# A nanobody against a DUF306 protein, side chain by side chain

Let's begin with the surface our nanobody covers. The target is a DUF306 domain-containing protein from Bacteroidota, possibly just one domain of it. The site is a helical stretch with neighbouring loops, where methionine and leucine side chains sit among polar and acidic ones.

Here is the target: MKQRNNYLLLVLTIILFASCTNKETRTIAGNWEVLTVNDLSSFEYPADFFINLETMKIVGFSGCNRFFGSIKTLDNSLVFDKMGGTRKACPDMTSENLFLMAMQEVKSFSFNNENLQLLNENNEVLITLKSIAEEEEEE

And here is the starting nanobody: EVQLVESGGGLVQAGGSLRLSCVASGIDVSSHALAWYRQPPGNERDWVATIYKILSAYADSVKGRFTVSRDNAKNTLYLQMNSLEPEDTATYYCWDHKNKIWGQGTLVTVSS

The predicted pose of the binder on its target:
């Protein structure tokens, strides 16, 4: 009886400690929605992209077109290169082309609360990102 | 009232240069995403270049030949056009992305 009570308290303590000590390691991998390019935040079609750290690739949507590229990263350094994409013309190309140009200036990243920030060589924020849940199921 | 007024268009020989100006009033060019678009005769309006703060971007057809810039003191957007080709013939418009306002346009004709 006494051992059973001690075991039950120990099991509860372990579960609570495991729950309390379980911390998520933040990563740049996954799906991201662009909130801002610099401080521009008015997007008819927000850009979004997927970072795959196993292949070191990025693919996404830049507002009008699909885009793709390669990633180089070490610690908090981050560079996108070999960027390409589709060449569809849309009535407003301004936001997409600012986004794509900003991506080429990225040198590092940081996390601010739940948002990912992409930074230039002077540590100024170029792009602010919100994490997106995994893909939706079929409609 | 927000207004954008383009100038500097004209007739130029192929291989020549022109600088277009877009004088803004009612906004501060340093704080707006501004762009140049062009409309060739009988065609749709095409994007040419954008500037926002330290960032600038160009359509592939003009990259290396055209340069967008601004003078904050004069509240003016510029498009320097070099190595002009007959295909650059168009009415050129400046655009303020935030207010969705066009200028009246300035005609550039490039003769062969």
């Amino acid at each position: 009886m006494k051992q059973r009570n001690n075991y039950l308290l120990l099991v509860l303590t372990i579960i609570l400690f495991a729950s309390c000590t379980n911390k998520e390691t933040r990563t740049i991998a996954g799906n991201w929605e662009v909130l801002t390019v610099n401080d521009l935040s008015s997007f008819e079609y927000p850009a979004d992209f997927f970072i795959n750290l196993e292949t070191m690739k990025i693919v996404g949507f830049s507002g009008c077109n699909r885009f793709f590229g390669s990633i180089k990263t070490l610690d908090n350094s981050l560079v996108f290169d070999k960027m390409g994409g589709t060449r569809k013309a849309c009535p407003d190309m301004t936001s997409e082309n600012l986004f794509l140009m900003a991506m080429q200036e990225v040198k590092s990243f940081s996390f601010n609360n739940e948002n990912l920030q992409l930074l230039n060589e002077n540590n100024e924020v170029l792009i602010t990102l919100k994490s997106i849940a995994e893909e939706e199921e079929e409609e | 009232e927000v207004q954008l007024v383009e100038s500097g268009g004209g007739l130029v020989q192929a291989g020549g240069s022109l600088r277009l100006s877009c004088v803004a009033s009612g906004i501060d060019v340093s704080s707006h995403a501004l762009a140049w678009y062009r409309q060739p005769p009988g065609n749709e309006r095409d994007w040419v270049a954008t500037i926002y703060k330290i960032l600038s971007a160009y359509a592939d057809s003009v990259k290396g030949r055209f340069t967008v810039s601004r003078d904050n003191a004069k509240n003016t957007l510029y498009l320097q056009m070099n190595s002009l080709e007959p295909e650059d013939t168009a009415t050129y418009y400046c655009w303020d992305h935030k207010n969705k306002i066009w200028g009246q346009g300035t005609l550039v004709t490039v003769s062969s």

We number residues sequentially along each chain, without an antibody scheme. All the structures and outcomes we discuss are computed, and none is measured.

At the start, the binder's framework Y37 hydrogen-bonds to target T94 and the M93 backbone, while binder W47 rests against target M93 and N97. The binder's CDR2 spans the target's helix and its N38 to L40 loop. From CDR3, H97 touches target L40 and T94 and hydrogen-bonds to D92. This design is our first running best.

## 1. S56D

We try S56D in CDR2, and it scores about level with the running best. The serine only grazes target M101, and the aspartate variant cannot be placed reliably, so contacts tell us little. We keep the serine.

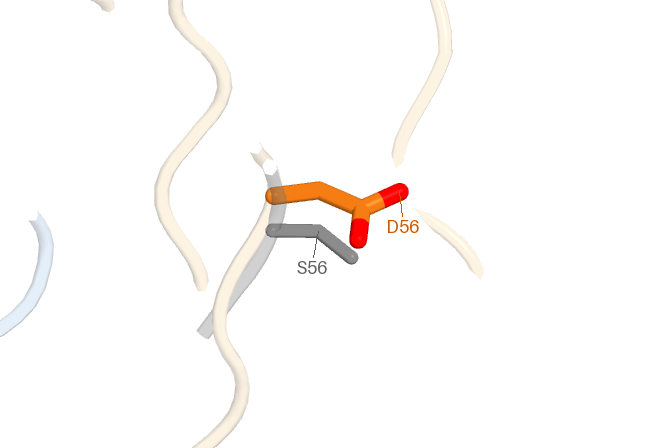
Binder S56D has no target residue near enough to draw; close-ups show the old side chain in gray, the new in orange and target residues in blue. Each close-up shows one of several predicted models, with close polar atoms joined by dashes; the text goes by what most predictions agree on, which may be fewer bonds.

## 2. Y52V and W95G

Pair Y52V in CDR2 with W95G in CDR3, and we get a predicted loss. Binder Y52 lies against target N38, L40 and L98 and hydrogen-bonds to D39, while binder W95 skims target D92 and T94. The variant's pose is uncertain. Removing two aromatic side chains probably leaves gaps, but we cannot divide the blame.

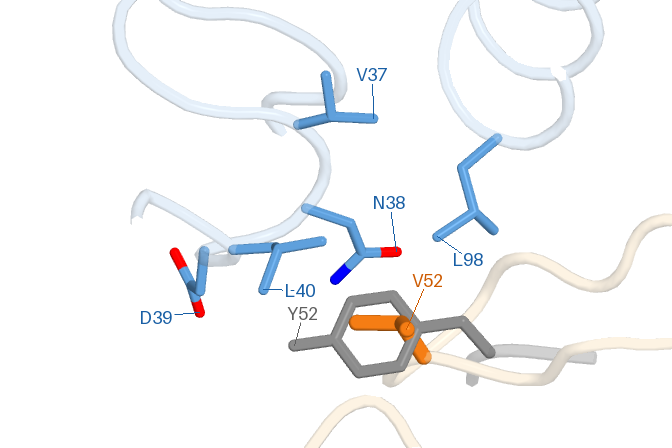
Binder Y52V is shown with target V37, N38, D39, L40 and L98.

## 3. T50W

T50W, in CDR2, is inferior by the score. The threonine sits against target T94 and L98, and with tryptophan no dependable pose emerges. A plausible reading is that there is too little room this close to the helix.

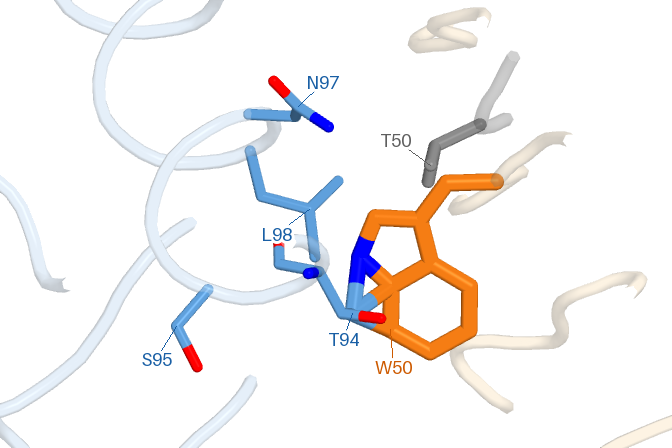
Binder T50W appears beside target T94, S95, N97 and L98.

## 4. Y52W

With Y52W in CDR2, the modelled interface improves. Tryptophan gives up tyrosine's hydrogen bond to target D39 but still touches it, along with N38, L40 and L98. Elsewhere, binder H97 gains a hydrogen bond to target S95. The broader ring may cover this partly hydrophobic patch more fully. We carry W52 forward.

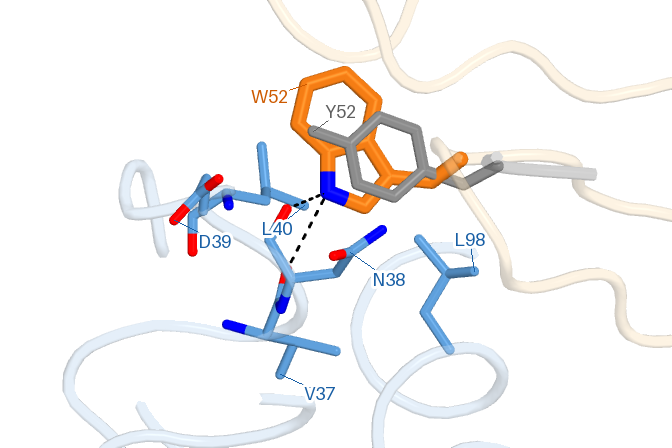
Binder Y52W is drawn among target V37, N38, D39, L40 and L98.

## 5. K53L and L55I

Two CDR2 mutations, K53L and L55I, together score far below the running best. Beforehand, binder K53 forms a salt bridge with target D39, and binder L55 touches target N38. Afterwards, we have no trustworthy pose. Losing a positive charge beside an acidic residue is a reasonable suspect, though the branching of isoleucine could also matter.

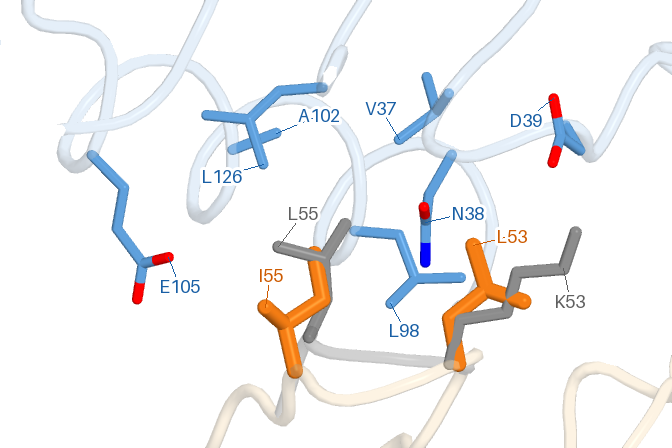
The binder's K53L and L55I are laid onto the earlier pose, with target residues including N38, D39, A102 and E105.

## 6. H32N and K98R

Now take H32N in CDR1 with K98R in CDR3: a large predicted gain. Binder position 32 makes no lasting target contact before or after. Nor does the old lysine, but the arginine hydrogen-bonds to the backbone of target N38 and leans on L40. Its flat guanidinium group suits both jobs, although neither mutation is tested alone.

Binder W47 also gains a hydrogen bond to target N97, and binder T50 now meets target M101. We keep both mutations. Notice that in this new running best, binder K53 pairs with target E105.

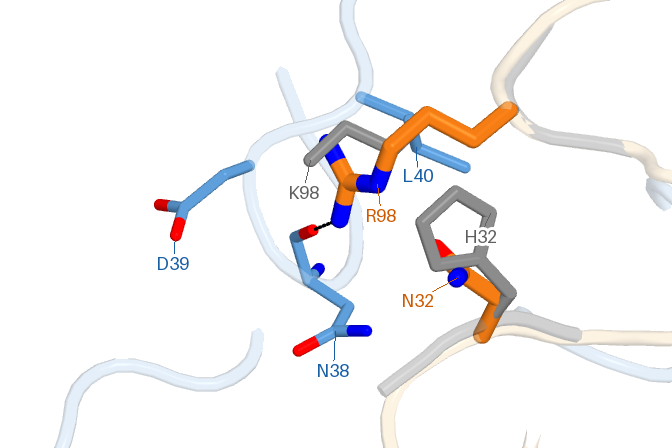
Binder K98R and H32N are shown with target N38, D39 and L40, the old binder laid onto the new pose.

## 7. H97V

H97V, in CDR3, is predicted to destabilize the complex greatly. Histidine touches target T94 and S95 and hydrogen-bonds to the latter, whereas valine retains only the T94 contact. Binder W47 and T50 also lose their hydrogen bonds to target N97. So the polar ring may help hold a wider part of the interface in register.

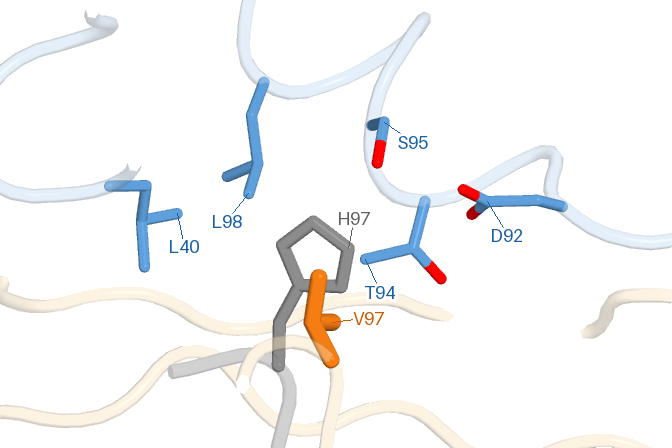
Binder H97V is seen with target L40, D92, T94, S95 and L98.

## 8. T50V

Back in CDR2, T50V scores below the running best. Threonine at this stage hydrogen-bonds to target N97 and contacts M101. Valine has nearly the same shape without the hydroxyl, and it settles against target T94 and L98 as the pose moves.

New contacts appear, including a salt bridge from binder K53 to target D39, but binder W47 loses its hydrogen bond to target N97. We can infer that the hydroxyl helps position the nanobody.

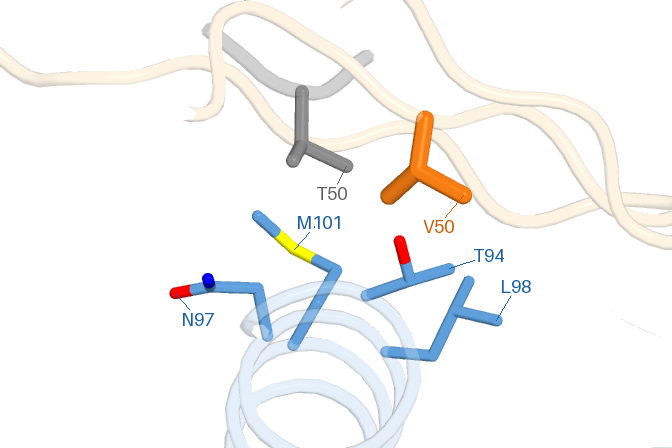
Binder T50V appears with target T94, N97, L98 and M101.

## 9. T50Y and W95Y

When we combine T50Y in CDR2 with W95Y in CDR3, the modelled interface deteriorates sharply. These mutations replace the threonine that bonds to target N97 and the tryptophan that rests on target T94, and the resulting placement is unreliable. Crowding at binder position 50 would agree with T50W, but the two effects are not separated.

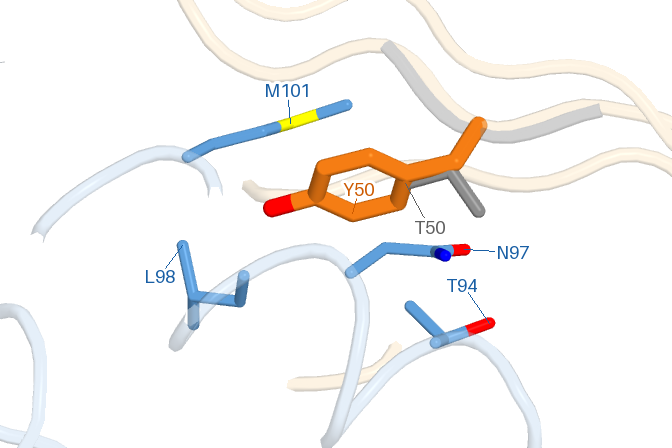
Binder T50Y is laid onto the earlier pose, beside target T94, N97, L98 and M101.

## 10. W52H

The CDR2 mutation W52H is far inferior by the score. Tryptophan here stretches from target N38 to L98, M101 and A102. Histidine, in a shifted pose, hydrogen-bonds to the target's N38 backbone and touches L40 and L98, leaving M101 and A102 behind. The hydrogen bonds from binder W47 and T50 to target N97 go too. The smaller ring seems unable to span the same distance.

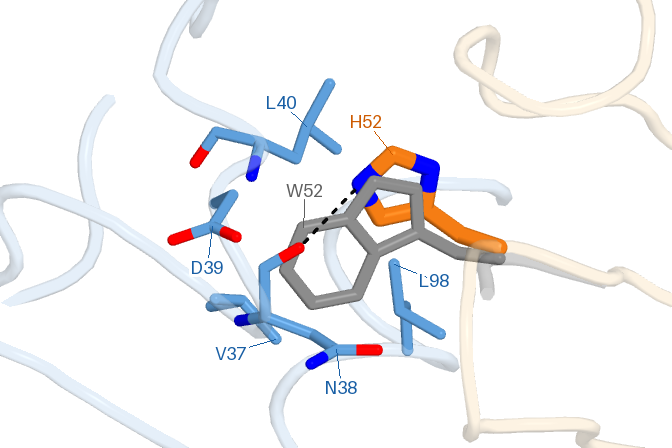
Binder W52H is shown with target V37, N38, D39, L40 and L98, the old binder laid onto the new pose.

## 11. R98Y

In CDR3, R98Y brings a large predicted loss. Arginine bonds to the backbone of target N38 and lies against L40, while tyrosine merely brushes L40. Because binder N32 stays in place, this supports a role for the arginine itself, probably through its reach and its hydrogen-bond donors.

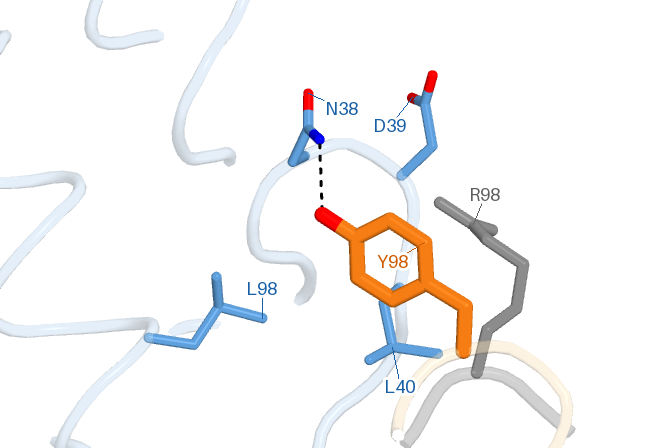
Binder R98Y is drawn with target N38, D39, L40 and L98.

## 12. K53S

K53S, in CDR2, is predicted to destabilize the complex. Lysine makes a salt bridge with target E105, and the short, neutral serine finds no consistent partner. The missing charge pair is the simplest explanation.

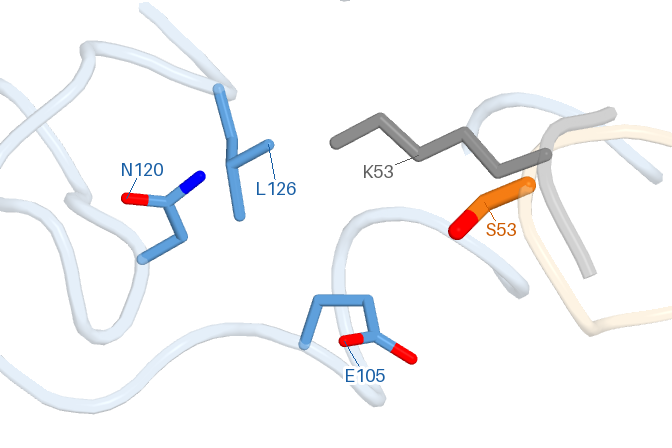
Binder K53S appears alongside target E105, N120 and L126.

## 13. W95T

Next is W95T in CDR3, which scores far below the running best. Tryptophan presses against target T94, whereas threonine keeps no regular contact. Binder W47 also loses its hydrogen bond to target N97, and binder T50 leaves target M101. The large ring may therefore brace the surrounding interface.

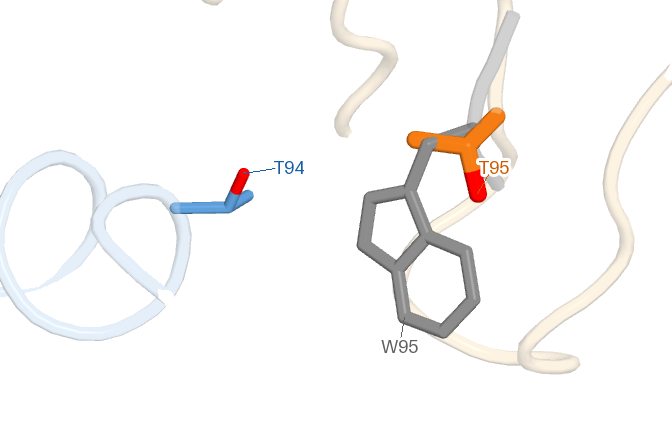
Binder W95T is shown with target T94.

## 14. W95L

At the same position, W95L makes the modelled interface deteriorate severely. Leucine scarcely reaches the tryptophan's partner, target T94, and the same neighbouring contacts disappear as with threonine. Being hydrophobic is apparently not enough here; size and shape seem to count.

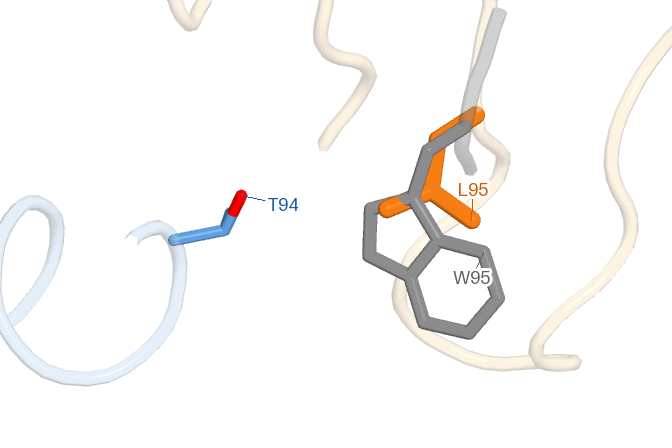
Binder W95L is drawn next to target T94.

## 15. K53I

We return to CDR2 with K53I, and the predicted loss is large. Isoleucine cannot replace lysine's salt bridge to target E105, and the variant has no well-defined pose. Every replacement tried here removes the charge, but the contacts don't explain why isoleucine fares worse than serine.

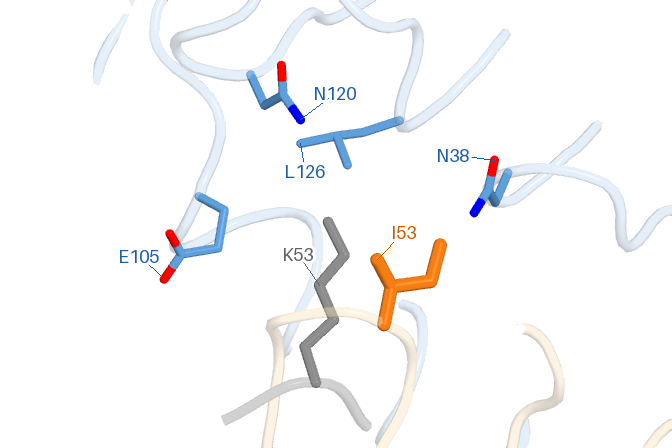
Binder K53I is seen with target N38, E105, N120 and L126.

## 16. S31G and T50S

Together, S31G in CDR1 and T50S in CDR2 are far inferior by the score. Binder position 31 loses a faint contact with target N38. Binder position 50 trades target N97 and M101 for L98 as the nanobody repositions, and binder W47 no longer hydrogen-bonds to target N97.

Serine keeps a hydroxyl, so perhaps threonine's methyl group helps aim it. The glycine might also loosen CDR1, and we cannot tell these apart.

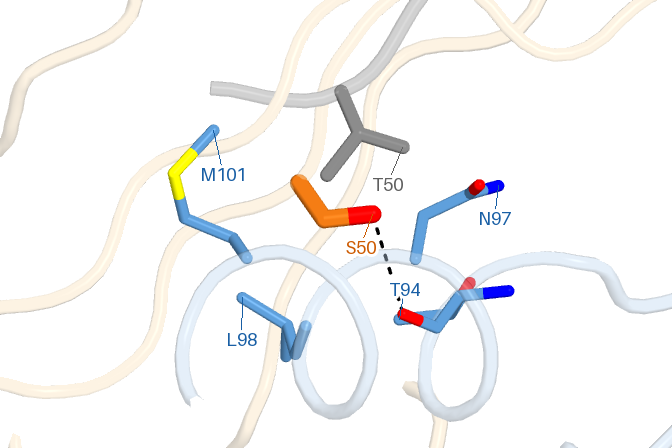
Binder T50S appears with target T94, N97, L98 and M101.

## 17. L55Y

L55Y, in CDR2, scores above the running best. Leucine contacts target M101 and E105, and tyrosine keeps both while adding Q104. Binder K53 now also nestles against its salt-bridge partner, target E105. A longer aromatic side chain with a polar tip plausibly suits a spot where methionine meets polar neighbours. We keep Y55.

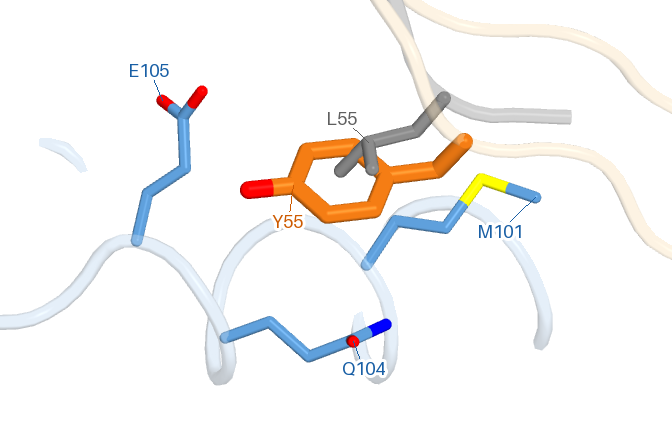
Binder L55Y is shown beside target M101, Q104 and E105.

## What this target wants

Our overall best carries H32N, Y52W, L55Y and K98R. It scores far above the starting design, and its interface is predicted with confidence.

Here is its sequence: EVQLVESGGGLVQAGGSLRLSCVASGIDVSSNALAWYRQPPGNERDWVATIWKIYSAYADSVKGRFTVSRDNAKNTLYLQMNSLEPEDTATYYCWDHRNKIWGQGTLVTVSS

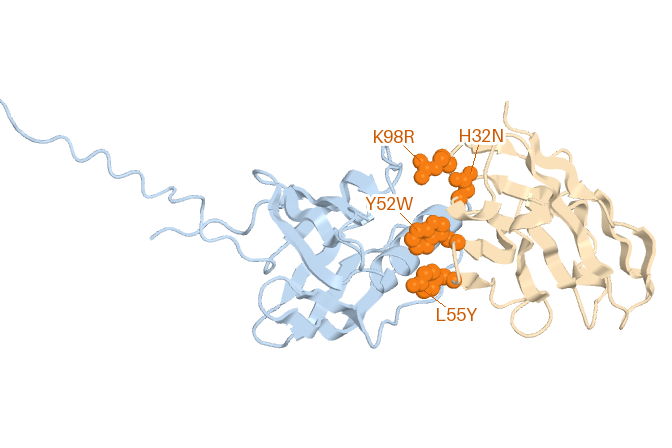
The whole final complex shows the target in pale blue, the binder in pale orange and the side chains that differ from the start as orange spheres.

So what do the predictions favor? Along the helix, they favor well-placed hydrogen bonds: binder Y37 to target T94, binder H97 to target S95, and binder W47 and T50 to target N97. The two framework residues are never varied, so we know only their contacts. At binder position 50, small, branched, polar threonine is preferred.

They also favor large aromatics in particular places: binder W52 across target N38, L98, M101 and A102, binder Y55 over target M101, Q104 and E105, and binder W95 against target T94. Long, positive side chains complete the interface, with binder K53 pairing with target E105 and binder R98 reaching the target's N38 backbone and L40. Binder N32 comes along with no demonstrated role.

Finally, the predictions advise against adding bulk or removing the hydroxyl at binder position 50, shrinking the tryptophans at 52 and 95, neutralizing 53 or 98, and giving up the hydrogen-bonding ring at 97.